Researcher: The target is a YCII-related domain-containing protein from Actinomycetota, possibly just one domain of it, and the binder is a nanobody.

Target sequence: MYAVILDYIRPLDEIDAALADHVTWLDAQYAAGTFLASGRREPRVGGMIIAADVSRDVLDAALAGDPFAVRSLATHTVYEFHPSKWADGVDERLRERMS

Starting nanobody: EVQLVESGGGTVQPGGSLRLSCEVSGTIFRYLISGWDRQAPGKQRELVATIAIGGTTYYADSVKGRFAISRDKDKNTVYLEMNNLKPEDTAVYYCDVRYFRGGGSNLEPSWGQGTQVTVSS

Here is the predicted structure of the unmutated complex.
């Protein structure tokens, strides 16, 4: 399972100009089952993506298609982790996608 | 470690064509995005074109329709075909590659002297 930190490296008006394409790319990854959750960071300096337990090759290929990566608008930092504890109830759905 | 060597620059007349090459070598060949930047004297470095491993491309508006980026994975080489060149395309052109490391960096800094492109009558 992965946490991916996005850090913006360009002004927000350039980020906003590519945001619709970024969201379209996110939707494709959710449909493929590659991503579990994503959102804007607070303060607005980037984002975060929680990715399913796919191979690193699959994750890297997906991230390379991000308009924010292709247009050099953000950096992507990948952290792999192995979940070992879960909240009750919510864990059942996440565990199915993270195994 | 990744090494990059740019070549193919030169002097051409307006409307001319050039093909830049970037030979990528080293022990890490999983570069996911390849690209070209340029810097003209007294100007900021700007992104020219990129190509992702899945084939997605991006072009700066100033070069769209005139430049084409491509990758030859058999030769580990990235190309920039430049057509209908204009005086404003005069710059040093730099190639870059990107891969995602754990805790990792997205772009490596300048890797050489670049290759000079000069468009003048």
């Amino acid at each position: 399972m992965y946490a991916v930190i996005l850090d913006y490296i360009r002004p927000l008006d350039e980020i906003d100009a590519a945001l619709a394409d970024h969201v379209t790319w996110l939707d494709a990854q959710y449909a493929a089952g590659t991503f579990l959750a994503s959102g804007r960071r607070e303060p607005r300096v980037g984002g975060m993506i929680i990715a399913a337990d796919v191979s690193r090759d699959v994750l890297d290929a997906a991230l390379a298609g991000d308009p924010f990566a292709v247009r050099s608008l953000a950096t992507h930092t990948v952290y792999e982790f192995h979940p070992s504890k879960w909240a009750d109830g919510v864990d059942e759905r996440l565990r199915e996608r993270m195994s | 470690e990744v090494q990059l060597v740019e070549s193919g620059g030169g002097t051409v007349q307006p409307g001319g064509s050039l093909r830049l090459s970037c030979e990528v070598s080293g022990t890490i060949f999983r570069y996911l995005i390849s690209g070209w930047d340029r810097q003209a004297p007294g100007k900021q470095r700007e992104l020219v074109a990129t190509i992702a491993i899945g084939g997605t491309t991006y072009y700066a508006d100033s070069v769209k329709g005139r430049f084409a980026i491509s990758r030859d994975k058999d030769k580990n080489t990235v190309y920039l075909e430049m057509n209908n060149l204009k005086p404003e395309d005069t710059a040093v052109y730099y190639c870059d590659v990107r891969y995602f490391r754990g805790g990792g960096s997205n772009l490596e800094p300048s890797w050489g002297q670049g290759t000079q492109v000069t468009v003048s009558s």

Where is the site?

Modeller: It spans a helical surface and the neighbouring strand. Numbering runs sequentially along each chain, not by an antibody scheme. The nanobody's CDR1 and CDR2 cover the helical part, with its R30 forming a salt bridge to target D57 and its framework L47 lying against target R71, while CDR3 reaches the strand. All structures and binding effects here are computed predictions, not experimental findings.

Researcher: Every substitution is in the nanobody, and the parent sequence means the best design so far. L32 in CDR1 rests on target D60, and R98 in CDR3 hydrogen-bonds to target S72 and the A69 backbone. Do L32I and R98K make the binder stick better?

Modeller: No, predicted binding worsens, and the pose is uncertain. Lysine keeps the charge but may not reproduce arginine's hydrogen bonds, though either substitution could be responsible.

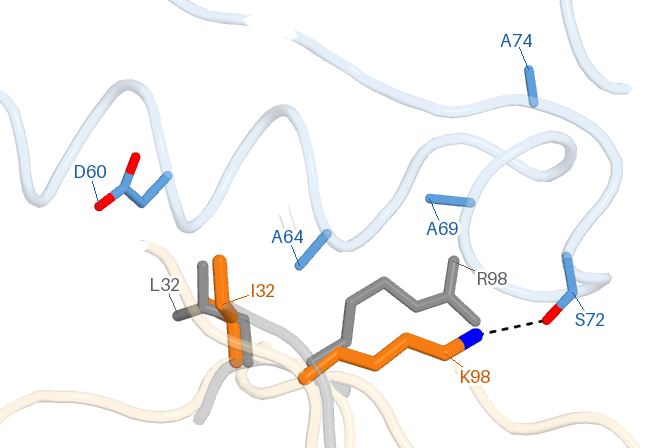
R98K and L32I near target D60, A69 and S72, with old side chains gray, new ones orange and target residues blue. Dashes in these pictures mark polar contacts in a single prediction; the text counts only contacts that most of the models share.

Researcher: T50 in CDR2 hydrogen-bonds to the target's V70 backbone, and N106 in CDR3 touches target T75. Where does the T50P, N106D variant land relative to the parent sequence?

Modeller: Far below it in predicted binding, with no reliable placement. Proline lacks threonine's hydroxyl and constrains the backbone, which could be the cause, but the added charge at 106 is not excluded.

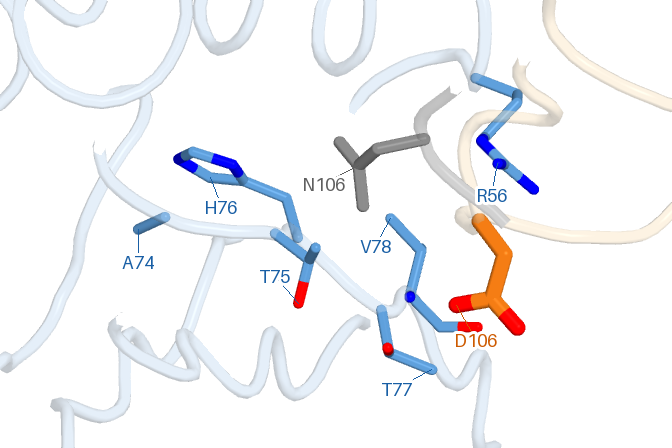
N106D, overlaid on the earlier pose, near target T75, H76 and T77.

Researcher: Y58 in CDR2 lies against target R71, and F100 in CDR3 against target D60, L63 and H76. With Y58W and F100R, does the nanobody still hold on as well?

Modeller: Yes, and it is predicted to hold better, so both carry forward. W58 stays on R71, offering a broader ring. R100 forms a salt bridge with D60 and contacts target R56 despite their like charge. Hydrogen bonds also appear from binder R30, G104 and S105 to target D57, R56 and V78, respectively. The charge pairing may help seat CDR3, but the credit is shared.

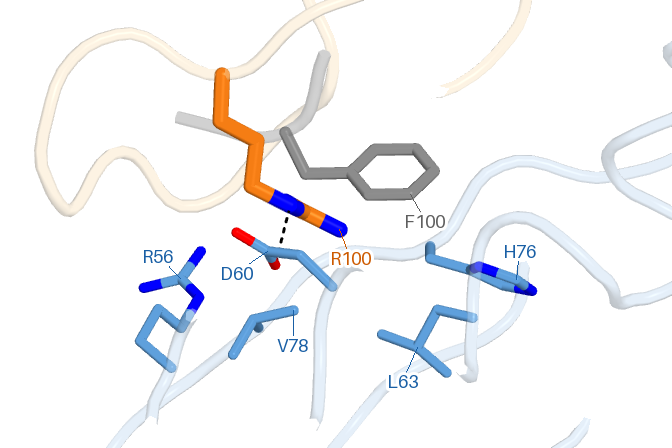
F100R near target R56, D60 and H76, with the old binder overlaid on the new pose.

Researcher: I53 in CDR2 touches target A61, and the G104 backbone bonds to target R56. Do I53L and G104D improve binding?

Modeller: No, the prediction is much worse, without a dependable pose. Aspartate might seem suited to a nearby arginine, but it could crowd the loop, or leucine could fit A61 poorly.

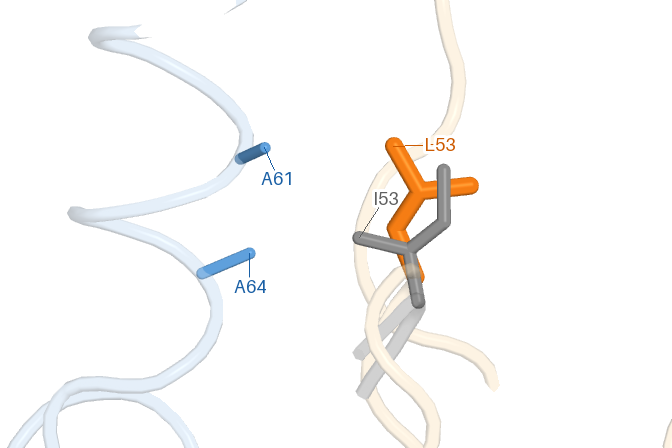
I53L beside target A61 and A64.

Researcher: W58 lies on target R71, and G103 in CDR3 grazes target R56. Where do W58E and G103R put us?

Modeller: Far below the parent sequence in the prediction, with no settled pose. Glutamate could pair with R71 but gives up the ring's broad surface, and R103 might be repelled by R56.

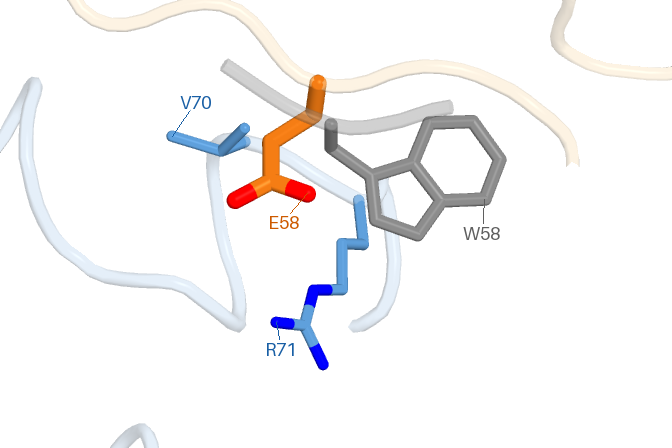
W58E beside target V70 and R71.

Researcher: L32 rests on target D60, and T57 in CDR2 just brushes target V70. Does the L32I, T57V variant hold on as well?

Modeller: No, it is expected to hold less well. I32 contacts target A64 instead, V57 has no lasting contact, and binder R30 loses its hydrogen bond to the D57 backbone. Branching closer to the backbone at 32 may shift CDR1.

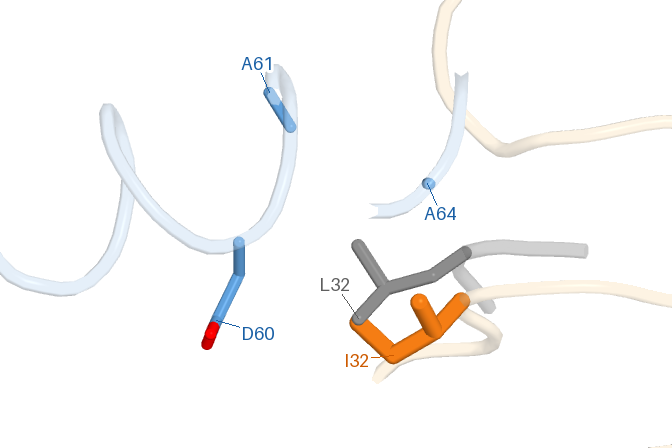
L32I near target D60, A61 and A64.

Researcher: I33 in CDR1 covers target A64 and A69, and A52 in CDR2 also meets A64. Do I33M and A52W make it stick better?

Modeller: No, modelled binding falls sharply and the placement is unclear. Alanine against alanine suggests a close approach, probably leaving no room for tryptophan.

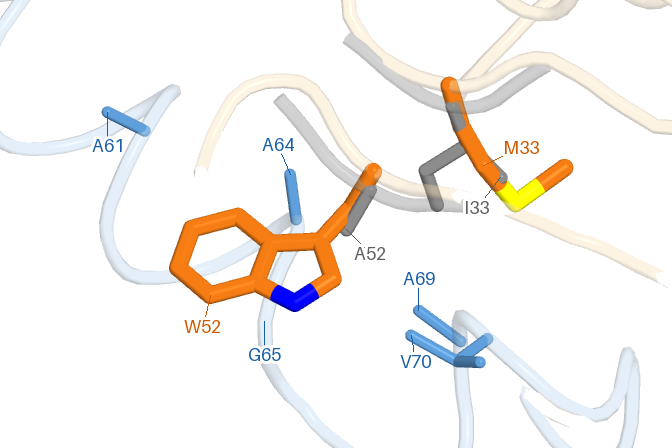
A52W and I33M, overlaid on the earlier pose, near target A64, G65 and A69.

Researcher: How does L32E with G103Y compare, given that L32 touches target D60 and G103 skims target R56?

Modeller: It is predicted far below the parent sequence, with no trustworthy pose. E32 would put a negative charge beside D60, and a large side chain at 103 may disturb the loop.

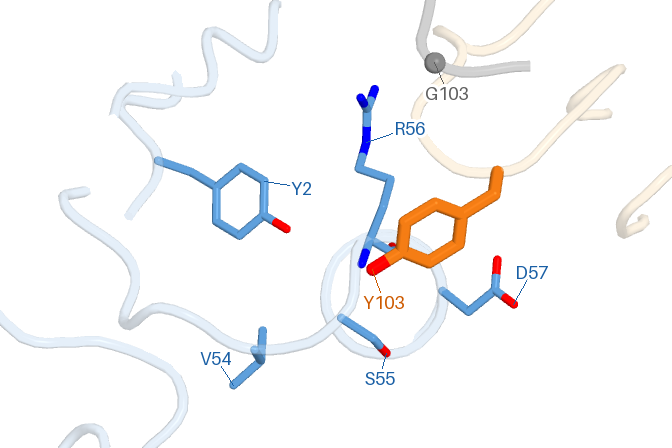
G103Y, overlaid on the earlier pose, near target S55, R56 and D57.

Researcher: T50 touches target V70 and bonds to its backbone, while W58 covers target R71. Does the grip survive T50I and W58V?

Modeller: No, the predicted hold is much weaker and the pose doubtful. Isoleucine has no hydroxyl for that bond, and valine offers R71 much less surface, so both could cost.

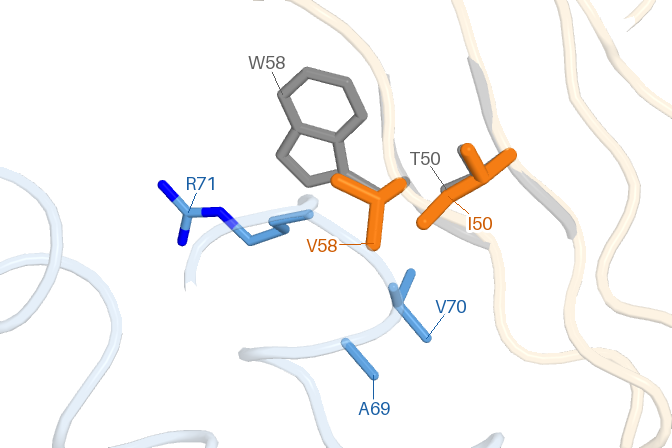
T50I and W58V, overlaid on the earlier pose, near target V70 and R71.

Researcher: Now T50I, at that same V70 contact, comes with L107F, at a CDR3 position with no regular target contact. Does binding improve?

Modeller: No, computed binding is far worse, again without a clear pose. Every variant replacing T50 fares badly, which points to its hydroxyl, although none changes it alone.

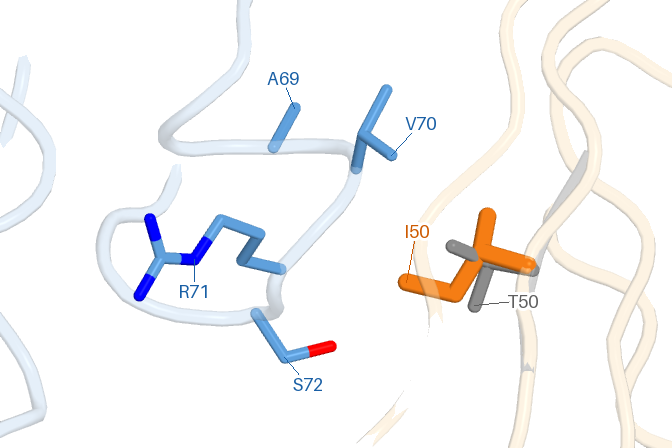
T50I, overlaid on the earlier pose, near target A69, V70 and R71.

Researcher: A52 meets target A64, and the G104 backbone bonds to target R56. Where does the A52V, G104V variant land?

Modeller: Far below the parent sequence, by prediction, and it cannot be placed reliably. Even valine may be too large at 52, or its branching may strain the loop at 104.

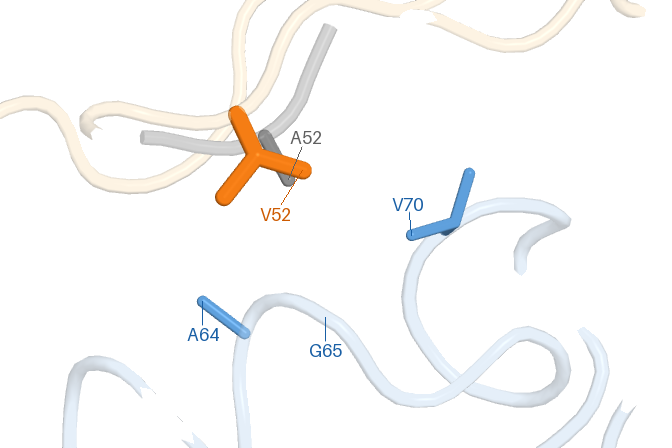
A52V near target A64, G65 and V70.

Researcher: In CDR3, S105 pairs backbone to backbone with target V78 and adds a side-chain bond there, while N106 now bonds to target T77. Do S105Y and N106F hold on as well?

Modeller: No, the modelled hold weakens. Y105 lies against target L63 and H76, and its backbone pairs with H76 instead. F106 makes no stable contact, and the binder's R30 and G104 lose their hydrogen bonds to D57 and R56. The rings seem to push the loop out of register.

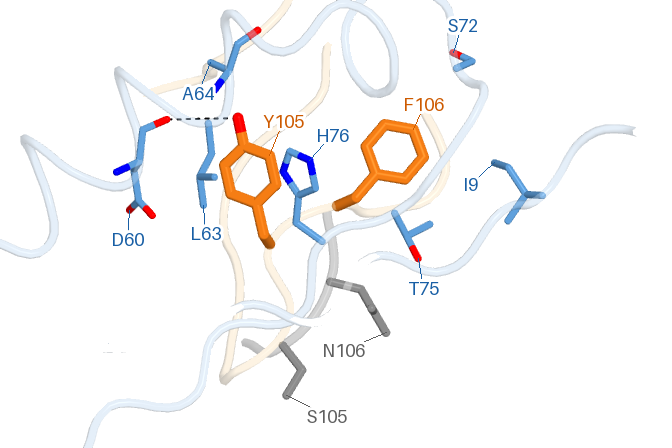
S105Y and N106F near target L63, T75 and H76, with the old binder overlaid on the new pose.

Researcher: R100 has its salt bridge to target D60, and S105 its bonds to target V78. Do R100V and S105A help?

Modeller: No, predicted binding is worse. V100 hardly reaches R56 or D60, and A105 keeps only the backbone pairing. Losing the salt bridge is a likely cost, perhaps along with serine's hydroxyl.

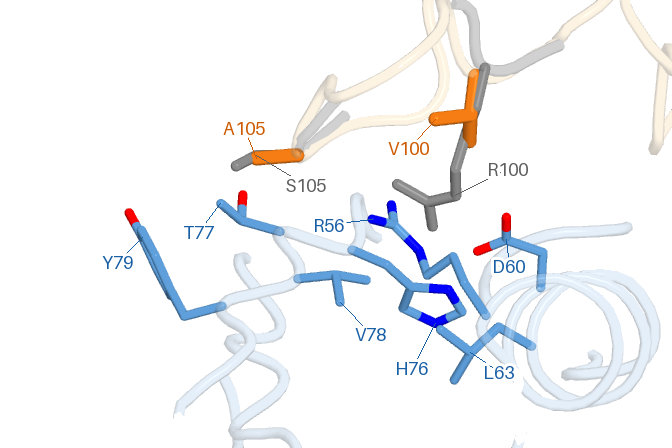
S105A and R100V near target R56, D60 and V78.

Researcher: Staying with S105 on target V78 and N106 on target T77, where do S105N and N106E land?

Modeller: Above the parent sequence in predicted binding, so both are kept. N105 retains the backbone pairing and now nestles against V78, while E106 both bonds to and leans on T77. These polar side chains may add surface without shifting the register.

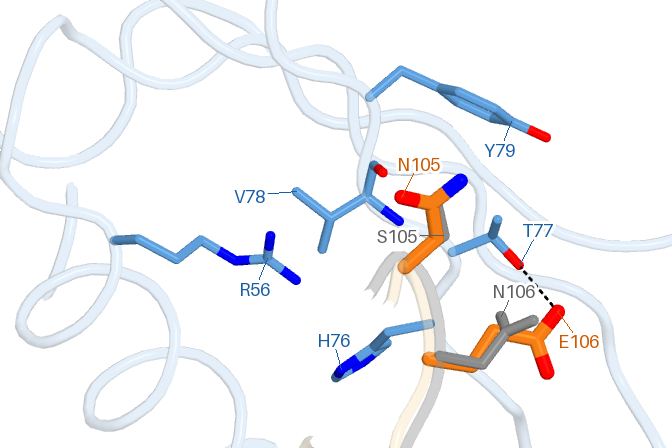
S105N and N106E near target T77, V78 and Y79.

Researcher: Y31 in CDR1 has no consistent target contact, and G104 bonds through its backbone to target R56. With Y31I and G104A, does it hold on as well?

Modeller: Yes, and better still in the prediction, so both join the parent sequence. I31 makes no steady contact either, and A104 keeps the R56 bond. W58 gains contact with target V70, while E106 largely leaves T77. These contacts don't clearly explain the gain. Alanine might steady the loop where aspartate or valine would crowd it.

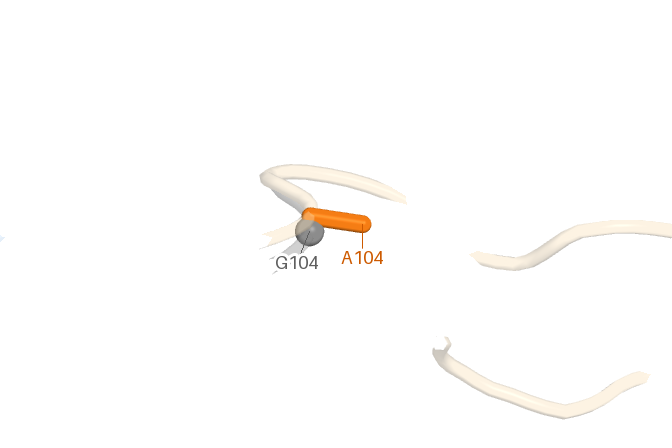
G104A, with no target residue close enough to be drawn.

Researcher: L32 touches target D60, and N105 pairs with and leans on target V78. Do L32V and N105Y strengthen binding?

Modeller: No, it is predicted to be much weaker. V32 moves to target A64, as isoleucine does. Y105 keeps the backbone pairing but rests on target Y79 instead, so that pairing alone seems insufficient.

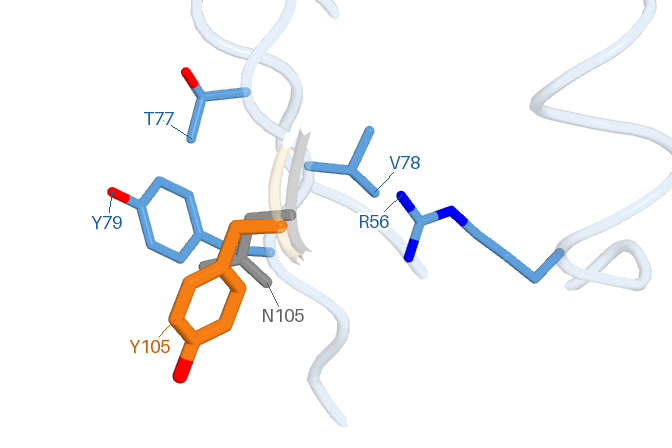
N105Y near target T77, V78 and Y79.

Researcher: R100 contacts target R56 and D60, while E106 only skims target H76 and T77. Where does the R100W, E106N variant fall?

Modeller: Below the parent sequence, as modelled. W100 lies on R56 without a salt bridge. N106 hydrogen-bonds to H76 and T77, and binder L32 picks up A64, but W58 leaves V70. The new bonds apparently don't compensate for the lost charge pair.

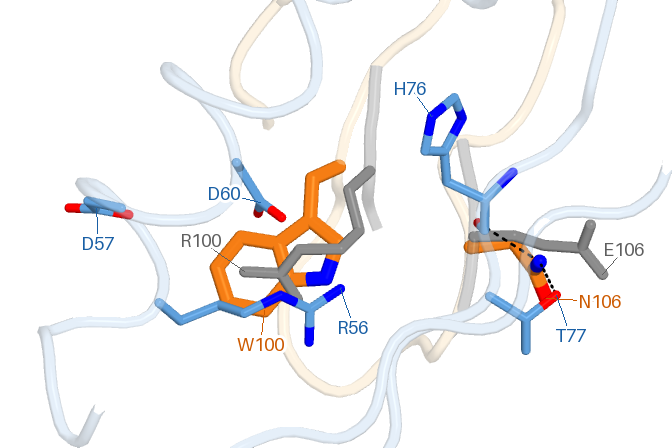
R100W and E106N near target R56, D60, H76 and T77.

Researcher: With R100 paired to target D60 and N105 to target V78, do R100Q and N105L preserve the hold?

Modeller: No, the expected hold is far weaker. Q100 scarcely reaches R56 or D60. L105 pairs with target H76, and binder G103 takes over V78, while the A104 bond to R56 and the W58 contact with V70 disappear. CDR3 appears to slip along the strand.

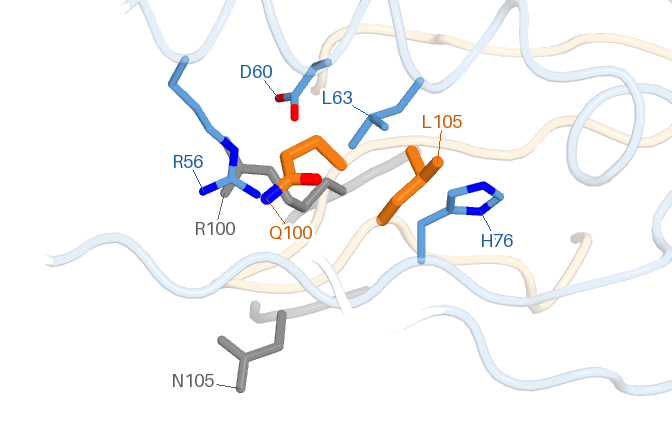
N105L and R100Q near target R56, D60 and H76, with the old binder overlaid on the new pose.

Researcher: I33 covers target A64 and A69, and R98 bonds to the A69 backbone. Do I33T and R98S make it stick better?

Modeller: No, predicted binding declines. T33 touches only A64 and S98 has no lasting contact, although E106 regains target T77. Both shorter side chains probably leave A69 unengaged.

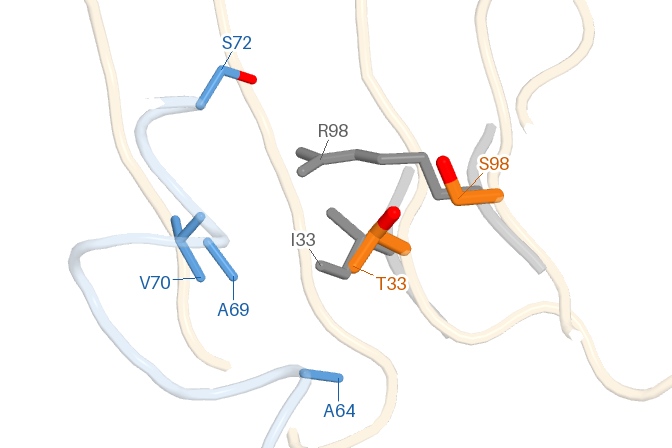
I33T and R98S near target A64, A69 and S72.

Researcher: Which design is best overall?

Modeller: The one carrying Y31I, Y58W, F100R, G104A, S105N and N106E. Its predicted binding is far better than the start's, and its modelled interface is confident.

Final nanobody: EVQLVESGGGTVQPGGSLRLSCEVSGTIFRILISGWDRQAPGKQRELVATIAIGGTTWYADSVKGRFAISRDKDKNTVYLEMNNLKPEDTAVYYCDVRYRRGGANELEPSWGQGTQVTVSS

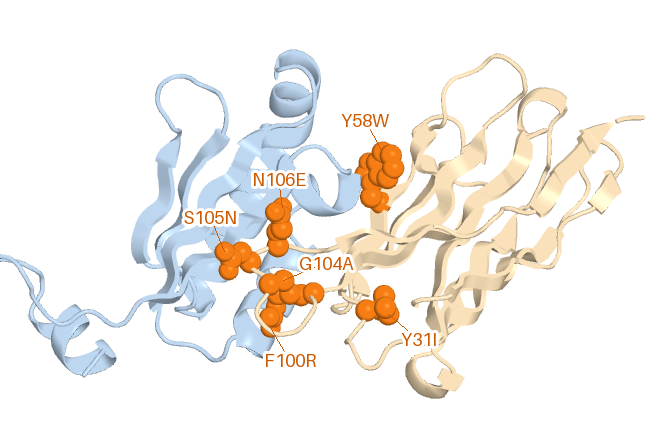
The whole final complex, target pale blue and binder pale orange, with side chains that differ from the start as orange spheres.

Researcher: What does this target want from a binder?

Modeller: Substitutions come in pairs, so single-position preferences are inferences. The predictions favor arginines at binder 30 and 100 facing target D57 and D60, and another at 98 reaching the A69 backbone. Over the target's helical surface, they favor snug nonpolar contacts from binder L32, I33, A52 and I53. They also favor a threonine at 50 to bond with the target's V70 backbone, and a broad aromatic ring at 58 over target V70 and R71.

In CDR3, they favor glycine at 103, a small residue at 104 whose backbone bonds to target R56, and a modest polar one at 105 paired with target V78. They disfavor bulk at 52, isoleucine, valine or glutamate at 32, an uncharged residue at 100, and large hydrophobic side chains at 105, which tend to accompany a shifted fit along the strand.